# Antibody Fv variants against an antitermination protein

Target, antitermination protein: MRETKDILTAWKNTRILKRMGTEYPSKSAGIEGAPRDFDFRQYLTEEEAQIVDNAVLTLKADNVEHWAILTSFYLREISCSKQARILGKQTTEITKILLAAECFVRGHIIELFPKVA

Starting VH and VL, each numbered sequentially: VH: QVQLQQSGPRLVRPSQTLSLTCAISGDSVTNVYSAWSWIRQSPSRGLEWLGRTEFAGRPRNDYAVSVKSRITVNPDTSRNQFTLQLNSVTPEDTALYYCARAYSSDIVDGDYYFDYWGQGTLVTVSS VL: QSALTQPASVSGSPGQSITISCTGTSSDYFFGFDVNWYQQHPDKAPKVLLYEDSKRPSGVSSRFSGSKSGNTASLTISGLQAEDQADYHCSSEGFLAKTVFGGGTKLTVL

Backbone model:
């Protein structure tokens, strides 16, 4: 299984691609309209992305602050130092919360993700 | 088309509970892309978001800090509506109250905009 | 005080272009968050005019356009018409899933 940060980065890439109206990459098919330098390893399948979506929504229900920090970091690409400034907190506090949120997500996806061949 | 129809009393005495209902047609209160919100408007404070209820993942509520101790927003899935309860009102709660649908195309991001609004209910709080 | 600052009023003549600003109180407020705009005529509910910074819903004239740079979003109305006389509100999601509105701008058409 890939590292949690790599999975969440791939999740971000997949969701940004969906917002642009491009279909998710498929393991077995070429992808019409994909950028020329497209790297399938940088994306999740729709099934994988939905598993991550559900884990992130579970995090939101459990701790909305942890959800906000995780989604701001990955989906909005806001650095931990910038988030700390916005929230009036120390950067180290934000990085600890981000790590906790990442571990929460990993714990909710680890048994559901398809194994890579 | 989505339509929001508001109902509820227009005069409330200080210290009582303000209760409003918003009936939904053309969408479901359980729609995961939607959050169901209450917003009020007064000359002194302009538009003020009060809170929302949503069903993405599990049912959740978010409330504005200014009213968090006094507010409840409840969905009613059987009647396809949602309600506002605001306890212990004062004359400062006098406002035009709107319900609104907050919509997001990405259920995990929660970056909403209000695409449908109720007709508004002017609620006066006075003795 | 609102976290989003709008001018209290703006005015213009028919046919001209006007711009209404919406500025966050923190220099990083809008980074990564969408800005939405609402038009409100007297005695009517607000109506979404722009969402996702600049997207127009079906039925909204291309005379309305939006932009965002740094911590300031802008609504531009070109070819100003008498029926554009209304209140205009910006909004954004803040951190922790809470919506914030600007103070509103009253547009007067000559």
């Amino acid at each position: 299984m890939r590292e949690t940060k790599d999975i969440l980065t791939a999740w971000k890439n997949t969701r940004i691609l969906k917002r642009m109206g491009t279909e998710y990459p498929s393991k077995s098919a070429g992808i019409e309209g994909a950028p020329r330098d497209f790297d399938f390893r940088q994306y999740l399948t729709e099934e994988e992305a939905q598993i991550v979506d559900n884990a992130v929504l579970t995090l939101k229900a459990d701790n909305v602050e942890h959800w906000a920090i995780l989604t701001s970091f990955y989906l909005r690409e806001i650095s931990c130092s910038k988030q700390a400034r916005i929230l009036g907190k120390q950067t180290t506090e934000i990085t600890k919360i981000l790590l906790a949120a990442e571990c929460f997500v990993r714990g909710h996806i680890i048994e559901l993700f398809p194994k890579v061949a | 088309q989505v339509q929001l129809q508001q109902s509820g009393p227009r005069l409330v005495r200080p210290s009582q509970t303000l209760s409003l209902t918003c009936a939904i047609s053309g969408d479901s209160v359980t729609n995961v892309y939607s959050a169901w919100s209450w917003i009020r408007q007064s000359p002194s404070r302009g538009l003020e978001w009060l809170g929302r209820t949503e069903f993405a993942g599990r049912p959740r509520n978010d409330y504005a800090v200014s009213v968090k101790s006094r507010i409840t927003v409840n969905p009613d899935t059987s009647r396809n509506q949602f309600t506002l309860q605001l306890n212990s009102v004062t004359p400062e709660d006098t406002a035009l109250y709107y319900c609104a649908r907050a919509y997001s195309s990405d259920i995990v991001d929660g970056d909403y905009y209000f695409d449908y609004w109720g007709q508004g209910t002017l609620v006066t709080v006075s003795s | 005080q609102s976290a989003l600052t709008q001018p209290a009023s703006v005015s213009g003549s028919p046919g001209q272009s006007i711009t209404i600003s919406c500025t966050g109180t923190s220099s990083d407020y809008f980074f990564g968050f969408d800005v939405n705009w609402y038009q409100q005529h007297p005695d009517k509910a607000p109506k979404v005019l722009l969402y996702e910074d600049s997207k127009r819903p079906s039925g909204v004239s291309s005379r309305f356009s939006g932009s965002k740079s740094g911590n300031t979003a802008s609504l531009t109305i070109s070819g100003l018409q008498a029926e554009d006389q209304a209140d205009y509100h910006c909004s954004s999601e803040g951190f922790l899933a809470k919506t914030v509105f600007g103070g509103g701008t009253k547009l007067t058409v000559l």

The structures and outcomes described here are computed predictions, not measurements.

1. VH A56V + VH G57S + VL F33S, compared with the starting design, is predicted to enhance affinity. Both VH positions go from grazing target L57 to resting against it, while VL S33 gives up most of the phenylalanine's contact with target R76. Better burial of the nonpolar L57 may explain the gain. All three changes pass into the running best.

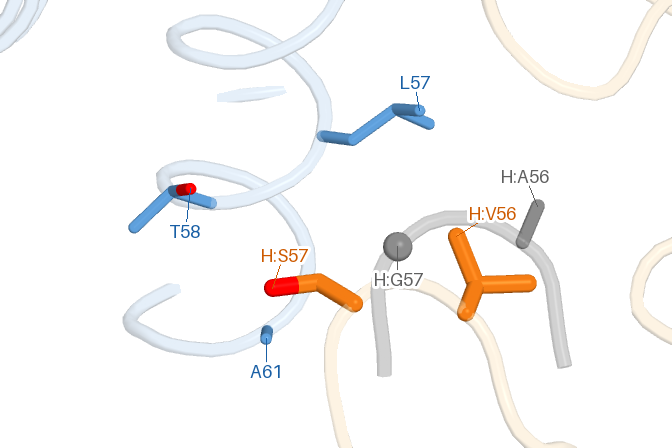
VH A56V + VH G57S near target L57, T58 and A61, with old side chains gray, new ones orange and target residues blue. In every panel, a dashed line is a polar contact in that particular model; the text follows the consensus of the predictions, so the two can differ.

2. The VH V56A + VH R58E + VH D111Y form is predicted to grip the target less tightly than the running best. VH A56 retreats from target L57, and VH E58 loses the arginine's hydrogen bond to the target A61 backbone. VH Y111 still touches target R76, but a neutral ring cannot replace a salt bridge. Any of these losses could contribute.

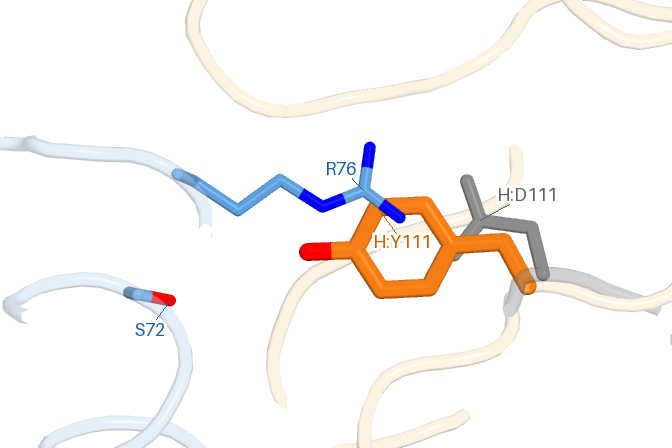
VH D111Y beside target S72 and R76.

3. Once VH I107L + VH V108G + VL F95H is introduced, predicted binding becomes much weaker. In the running best, VH I107 meets target L57, VH V108 nestles among W11, V56 and L57, and VL F95 covers I69, I86 and L87. The variant cannot be placed reliably, so a loss of hydrophobic contact is only an inference.

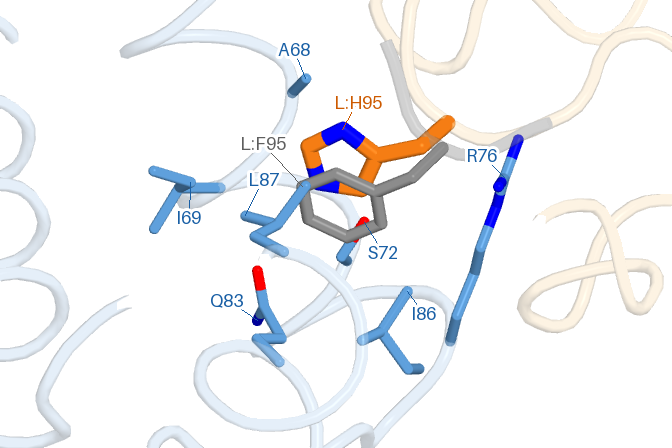
VL F95H with target I69, S72, I86 and L87.

4. VH I107T + VH Y112L + VL F95L is predicted to reduce affinity sharply. Threonine adds polarity where VH I107 lies against target L57, and leucines replace two rings, of which VH Y112 only brushes target K60. The modelled complex is too uncertain for its contacts to explain the drop.

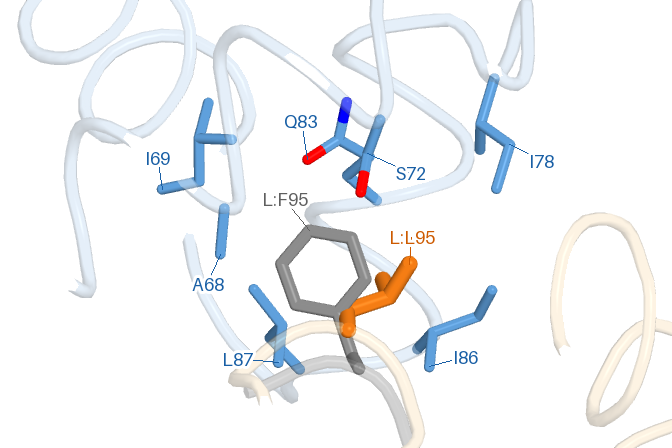
VL F95L with target I69, Q83, I86 and L87.

5. The VH R58Y + VH V108A + VL L96Y form is expected to hold the target far less tightly. VH Y58 keeps the bond to the target A61 backbone, and VL Y96 adds contact with target E65 and A68. VH A108, however, no longer reaches target R15 or L57, which suggests an underfilled pocket.

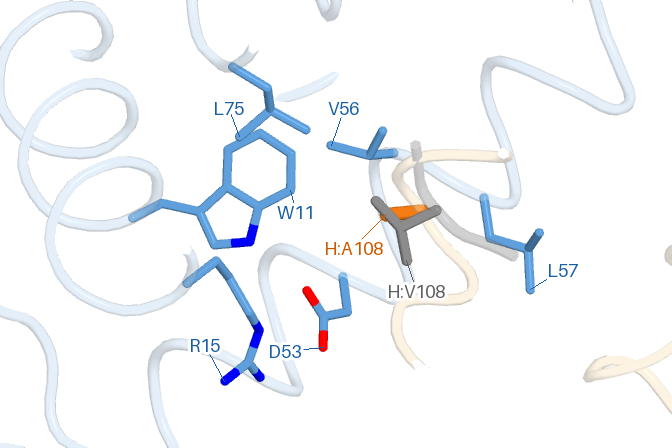
VH V108A among target W11, D53, V56 and L57.

6. With VH V108F + VH D109E + VL S33D, the Fv becomes a weaker binder in the prediction. VH F108 keeps the valine's neighbours but loses its backbone hydrogen bond to target W67, perhaps because the ring displaces the loop. VH E109 trades a salt bridge with target R76 for bridges with R15 and R19, while VL D33 pairs with R76.

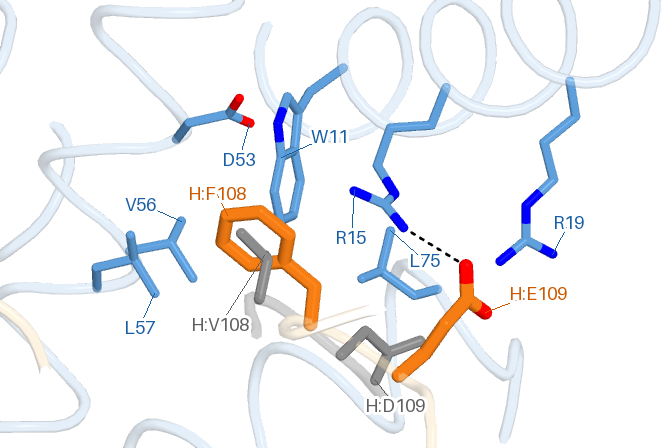
VH V108F + VH D109E near target W11, R15, R19 and L75.

7. VL D28L + VL F31W is predicted to lower affinity relative to the running best. In CDR-L1, L28 abandons the aspartate's salt bridge with target R85 and its contact with I86. VL W31 leaves target I78 for Q83, I86 and L87, and hydrogen-bonds to S72 and R76. Its wider reach apparently fails to offset the losses.

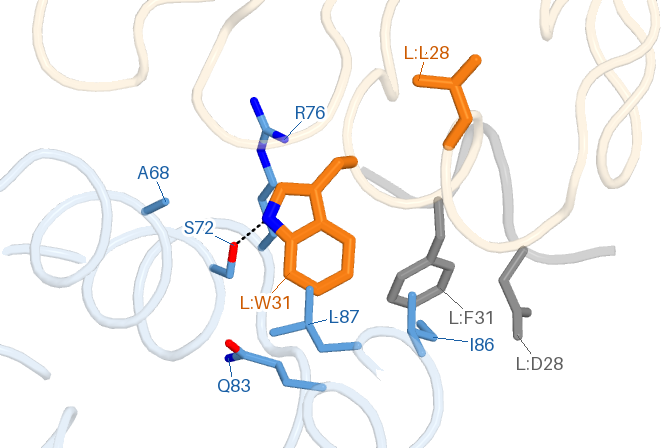
VL D28L + VL F31W near target S72, R76 and I86, with the old binder laid onto the new pose.

8. The VH R58N + VH Y112G + VL F31Y form has a much looser predicted grip. It replaces the arginine that bonds to target A61 and the phenylalanine that touches I78, and glycine may make CDR-H3 more flexible. No dependable binding geometry emerges, so the cause remains open.

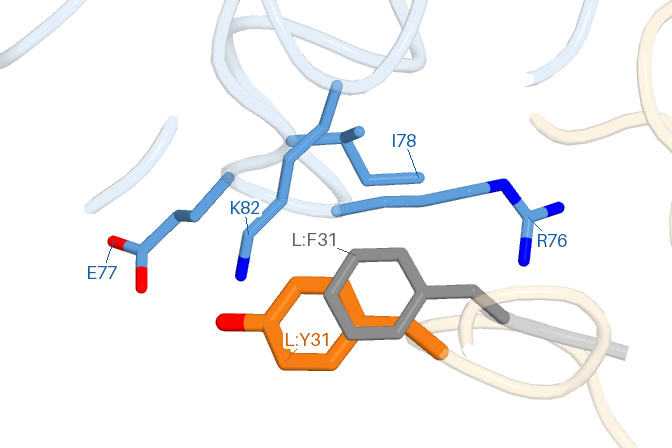
VL F31Y near target R76, E77, I78 and K82.

9. Once VH V108L + VL S33E + VL F95W is introduced, modelled binding weakens. VH L108 keeps most of the valine's contacts but loses target V56, and VL E33 stays at the fringe of R76. VL W95 touches target E65 and L87 but leaves A68, I69, S72, Q83 and I86, suggesting that the larger ring fits poorly between these helices.

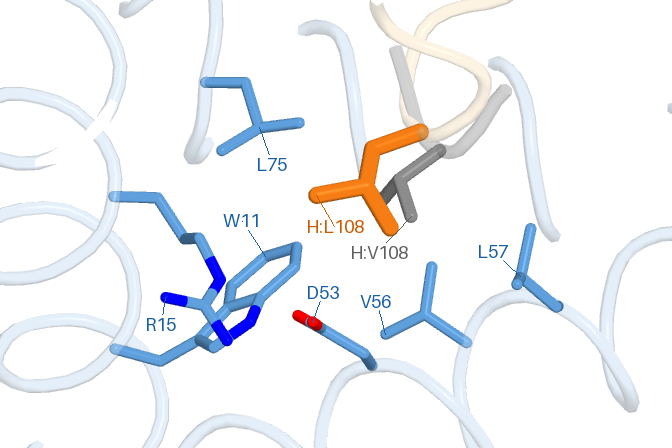
VH V108L among target W11, D53, V56 and L57.

10. VH S57Y + VH R60V + VH V108Q is predicted to reduce affinity greatly. VH Y57 shifts from target L57 to T58. VH V60 removes a positive charge near target K60, but also the hydrogen bond to its backbone and the contact with V64. VH Q108 bonds to the backbone of target D53 in place of the link to W67, and burying its amide among nonpolar groups is probably costly.

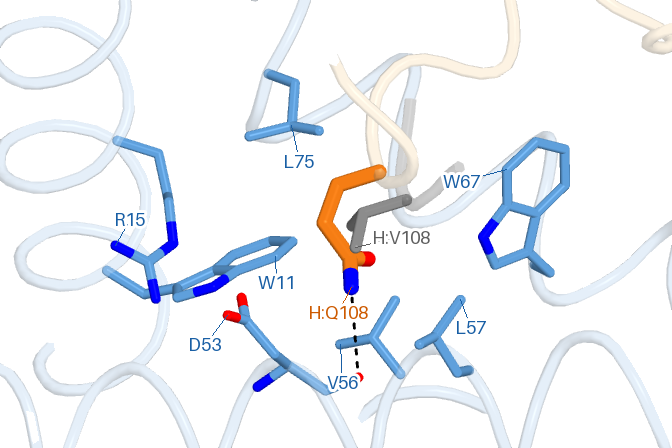
VH V108Q with target W11, D53, L57 and W67.

11. The VH R60M + VL D28W + VL L96M form is computed to grip far less tightly. VH M60 forfeits the bond to the target K60 backbone, VL W28 loses target R85 and I86, and VL M96 moves from L87 to E65. VH D109 also loses its bonds to target R76. The new nonpolar side chains seem to offer little in return.

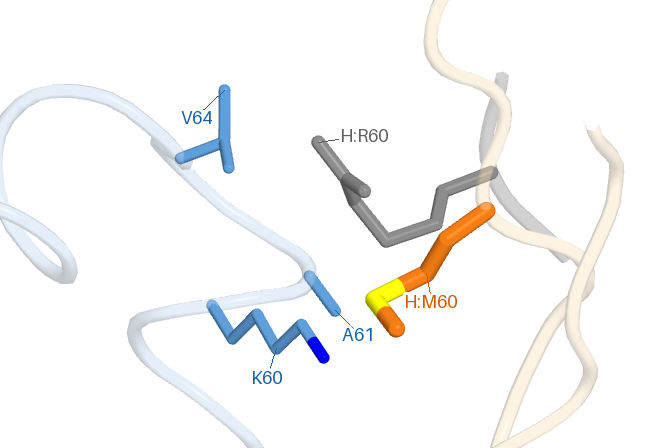
VH R60M beside target K60, A61 and V64.

12. With VL F31D + VL D53N, predicted binding becomes neither appreciably tighter nor weaker. VL D31 releases target I78, and VL position 53 has no lasting target contact before or after. VL Y29 now settles against target R76 and I78, possibly standing in for the missing ring. Neither change is kept.

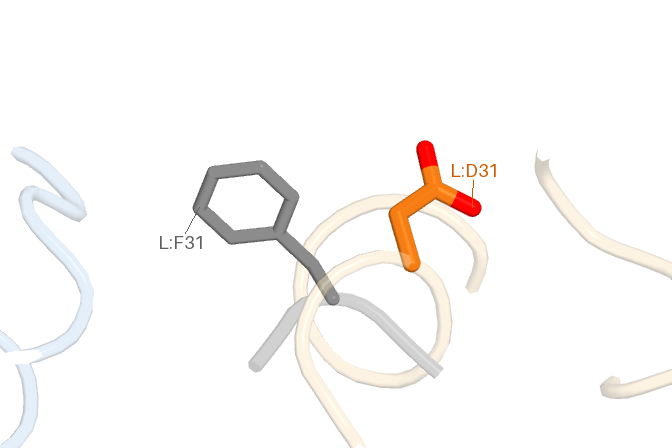
VL F31D, with the old binder laid onto the new pose and no target residue close enough to draw.

13. VL F31Y + VL G32L, compared with the running best, is predicted to reduce affinity. VL Y31 moves from target I78 to I86, while VL L32 touches both and retains the backbone bond to R76. The cost may arise in CDR-H3, where VH D106 and V108 lose target R15 and VH D109 loses L75.

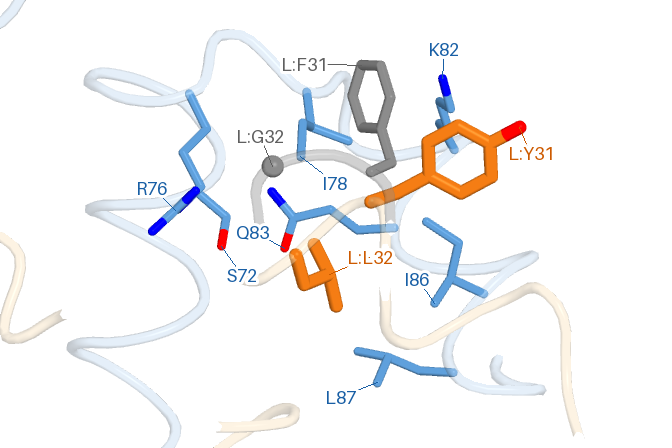
VL F31Y + VL G32L near target R76, I78 and I86.

14. The VH V108R + VL L96E form is expected to bind much less tightly. VH R108 gains a salt bridge with target D53, but loses V56 and L57 and brings its positive charge close to R15. VL E96 and F95 both draw away from target L87. Charged groups appear ill suited to these largely nonpolar patches.

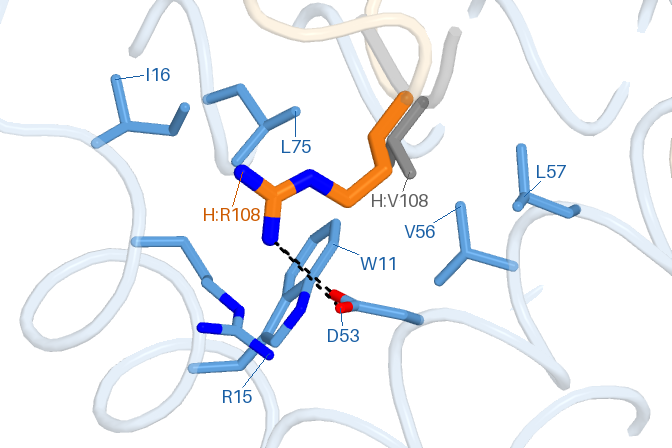
VH V108R among target W11, R15, D53 and L57.

15. Once VH D109L + VL E93H is introduced, the Fv is predicted to become a tighter binder. VH L109 gives up the salt bridge with target R76, but lies against both L75 and R76 and keeps the backbone hydrogen bond. Leucine may suit the hydrocarbon stretch of that arginine while costing less to desolvate. VL position 93 has no persistent target contact in either form, though it could act indirectly. Both changes join the running best.

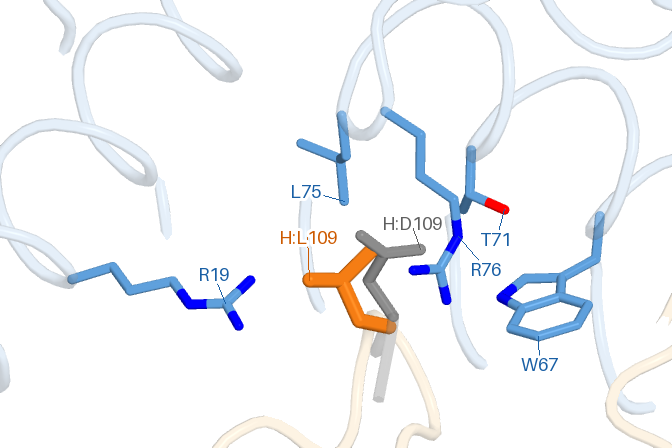
VH D109L near target R19, L75 and R76.

16. VH S57Q + VL F95L is predicted to roughly preserve the affinity of the new running best. VH Q57 stays against target L57. VL L95 keeps target L87 and exchanges E65, A68 and I69 for Q83 and I86. A ring therefore seems dispensable here, and VL F95L alone is unlikely to explain variant 4. The changes are not retained.

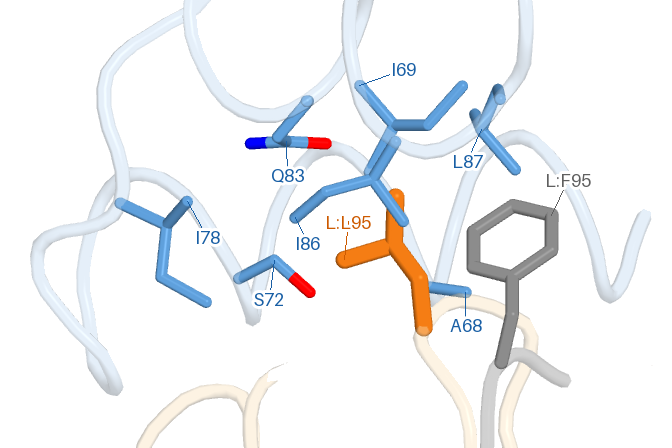
VL F95L among target A68, I69, Q83, I86 and L87.

17. The VH L109I + VH Y112M + VL F31L form is modelled as gripping less tightly. VH I109 keeps the leucine's contacts and adds target R19. VH M112 loses a marginal contact with target K60, and VL L31 holds I78 but not I86. These modest differences do not identify a cause.

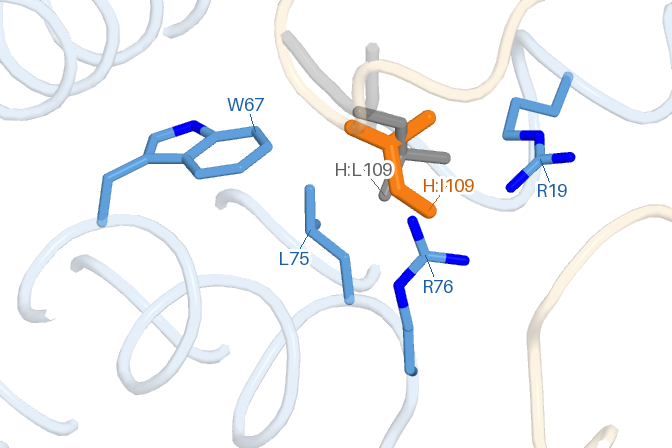
VH L109I near target R19, W67, L75 and R76.

The best design overall is variant 15, carrying VH A56V + VH G57S + VH D109L + VL F33S + VL E93H. It is predicted to bind more tightly than the starting design, and its interface is modelled with confidence.

Final sequences: VH: QVQLQQSGPRLVRPSQTLSLTCAISGDSVTNVYSAWSWIRQSPSRGLEWLGRTEFVSRPRNDYAVSVKSRITVNPDTSRNQFTLQLNSVTPEDTALYYCARAYSSDIVLGDYYFDYWGQGTLVTVSS VL: QSALTQPASVSGSPGQSITISCTGTSSDYFFGSDVNWYQQHPDKAPKVLLYEDSKRPSGVSSRFSGSKSGNTASLTISGLQAEDQADYHCSSHGFLAKTVFGGGTKLTVL

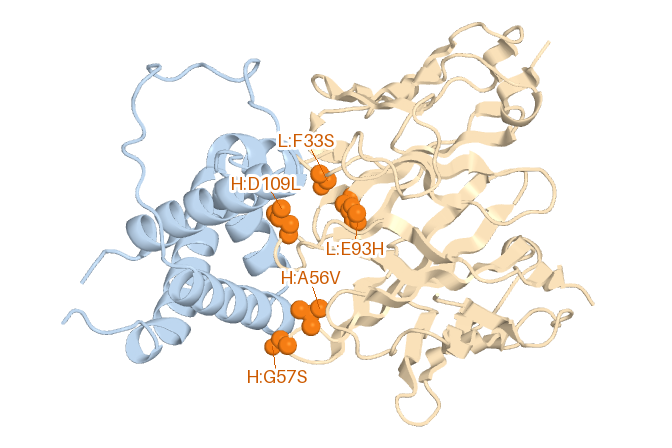
The final complex, with the target pale blue, the binder pale orange and side chains that differ from the start as orange spheres.

The predictions favor nonpolar contact supported by well-placed polar bonds, although every variant combines changes and each positional preference is an inference. In CDR-H3, they favor valine at VH 108, fitted against target W11, V56 and L57 with its backbone bonded to W67. Larger hydrophobic residues there accompany plain losses, and smaller, polar or charged ones accompany large losses. Around target L75 and R76, they favor leucine at VH 109, with VH D111 supplying the salt bridge and VL G32 a backbone hydrogen bond. Variants with an extra acid at VL 33 fare worse than those they derive from, which have serine.

In CDR-H2, the predictions favor valine at VH 56 and serine or glutamine at VH 57 to help VH I107 cover target L57. VH E54 pairs with target K60, and arginines at VH 58 and 60 lie along K60, A61 and V64. VL 95 suits phenylalanine or leucine against target L87, and every variant that replaces VL L96 fares much worse. The changes to avoid are replacing VH V108, removing either CDR-H2 arginine, and adding bulk at VL 28, 31 or 32, even where it brings new contacts.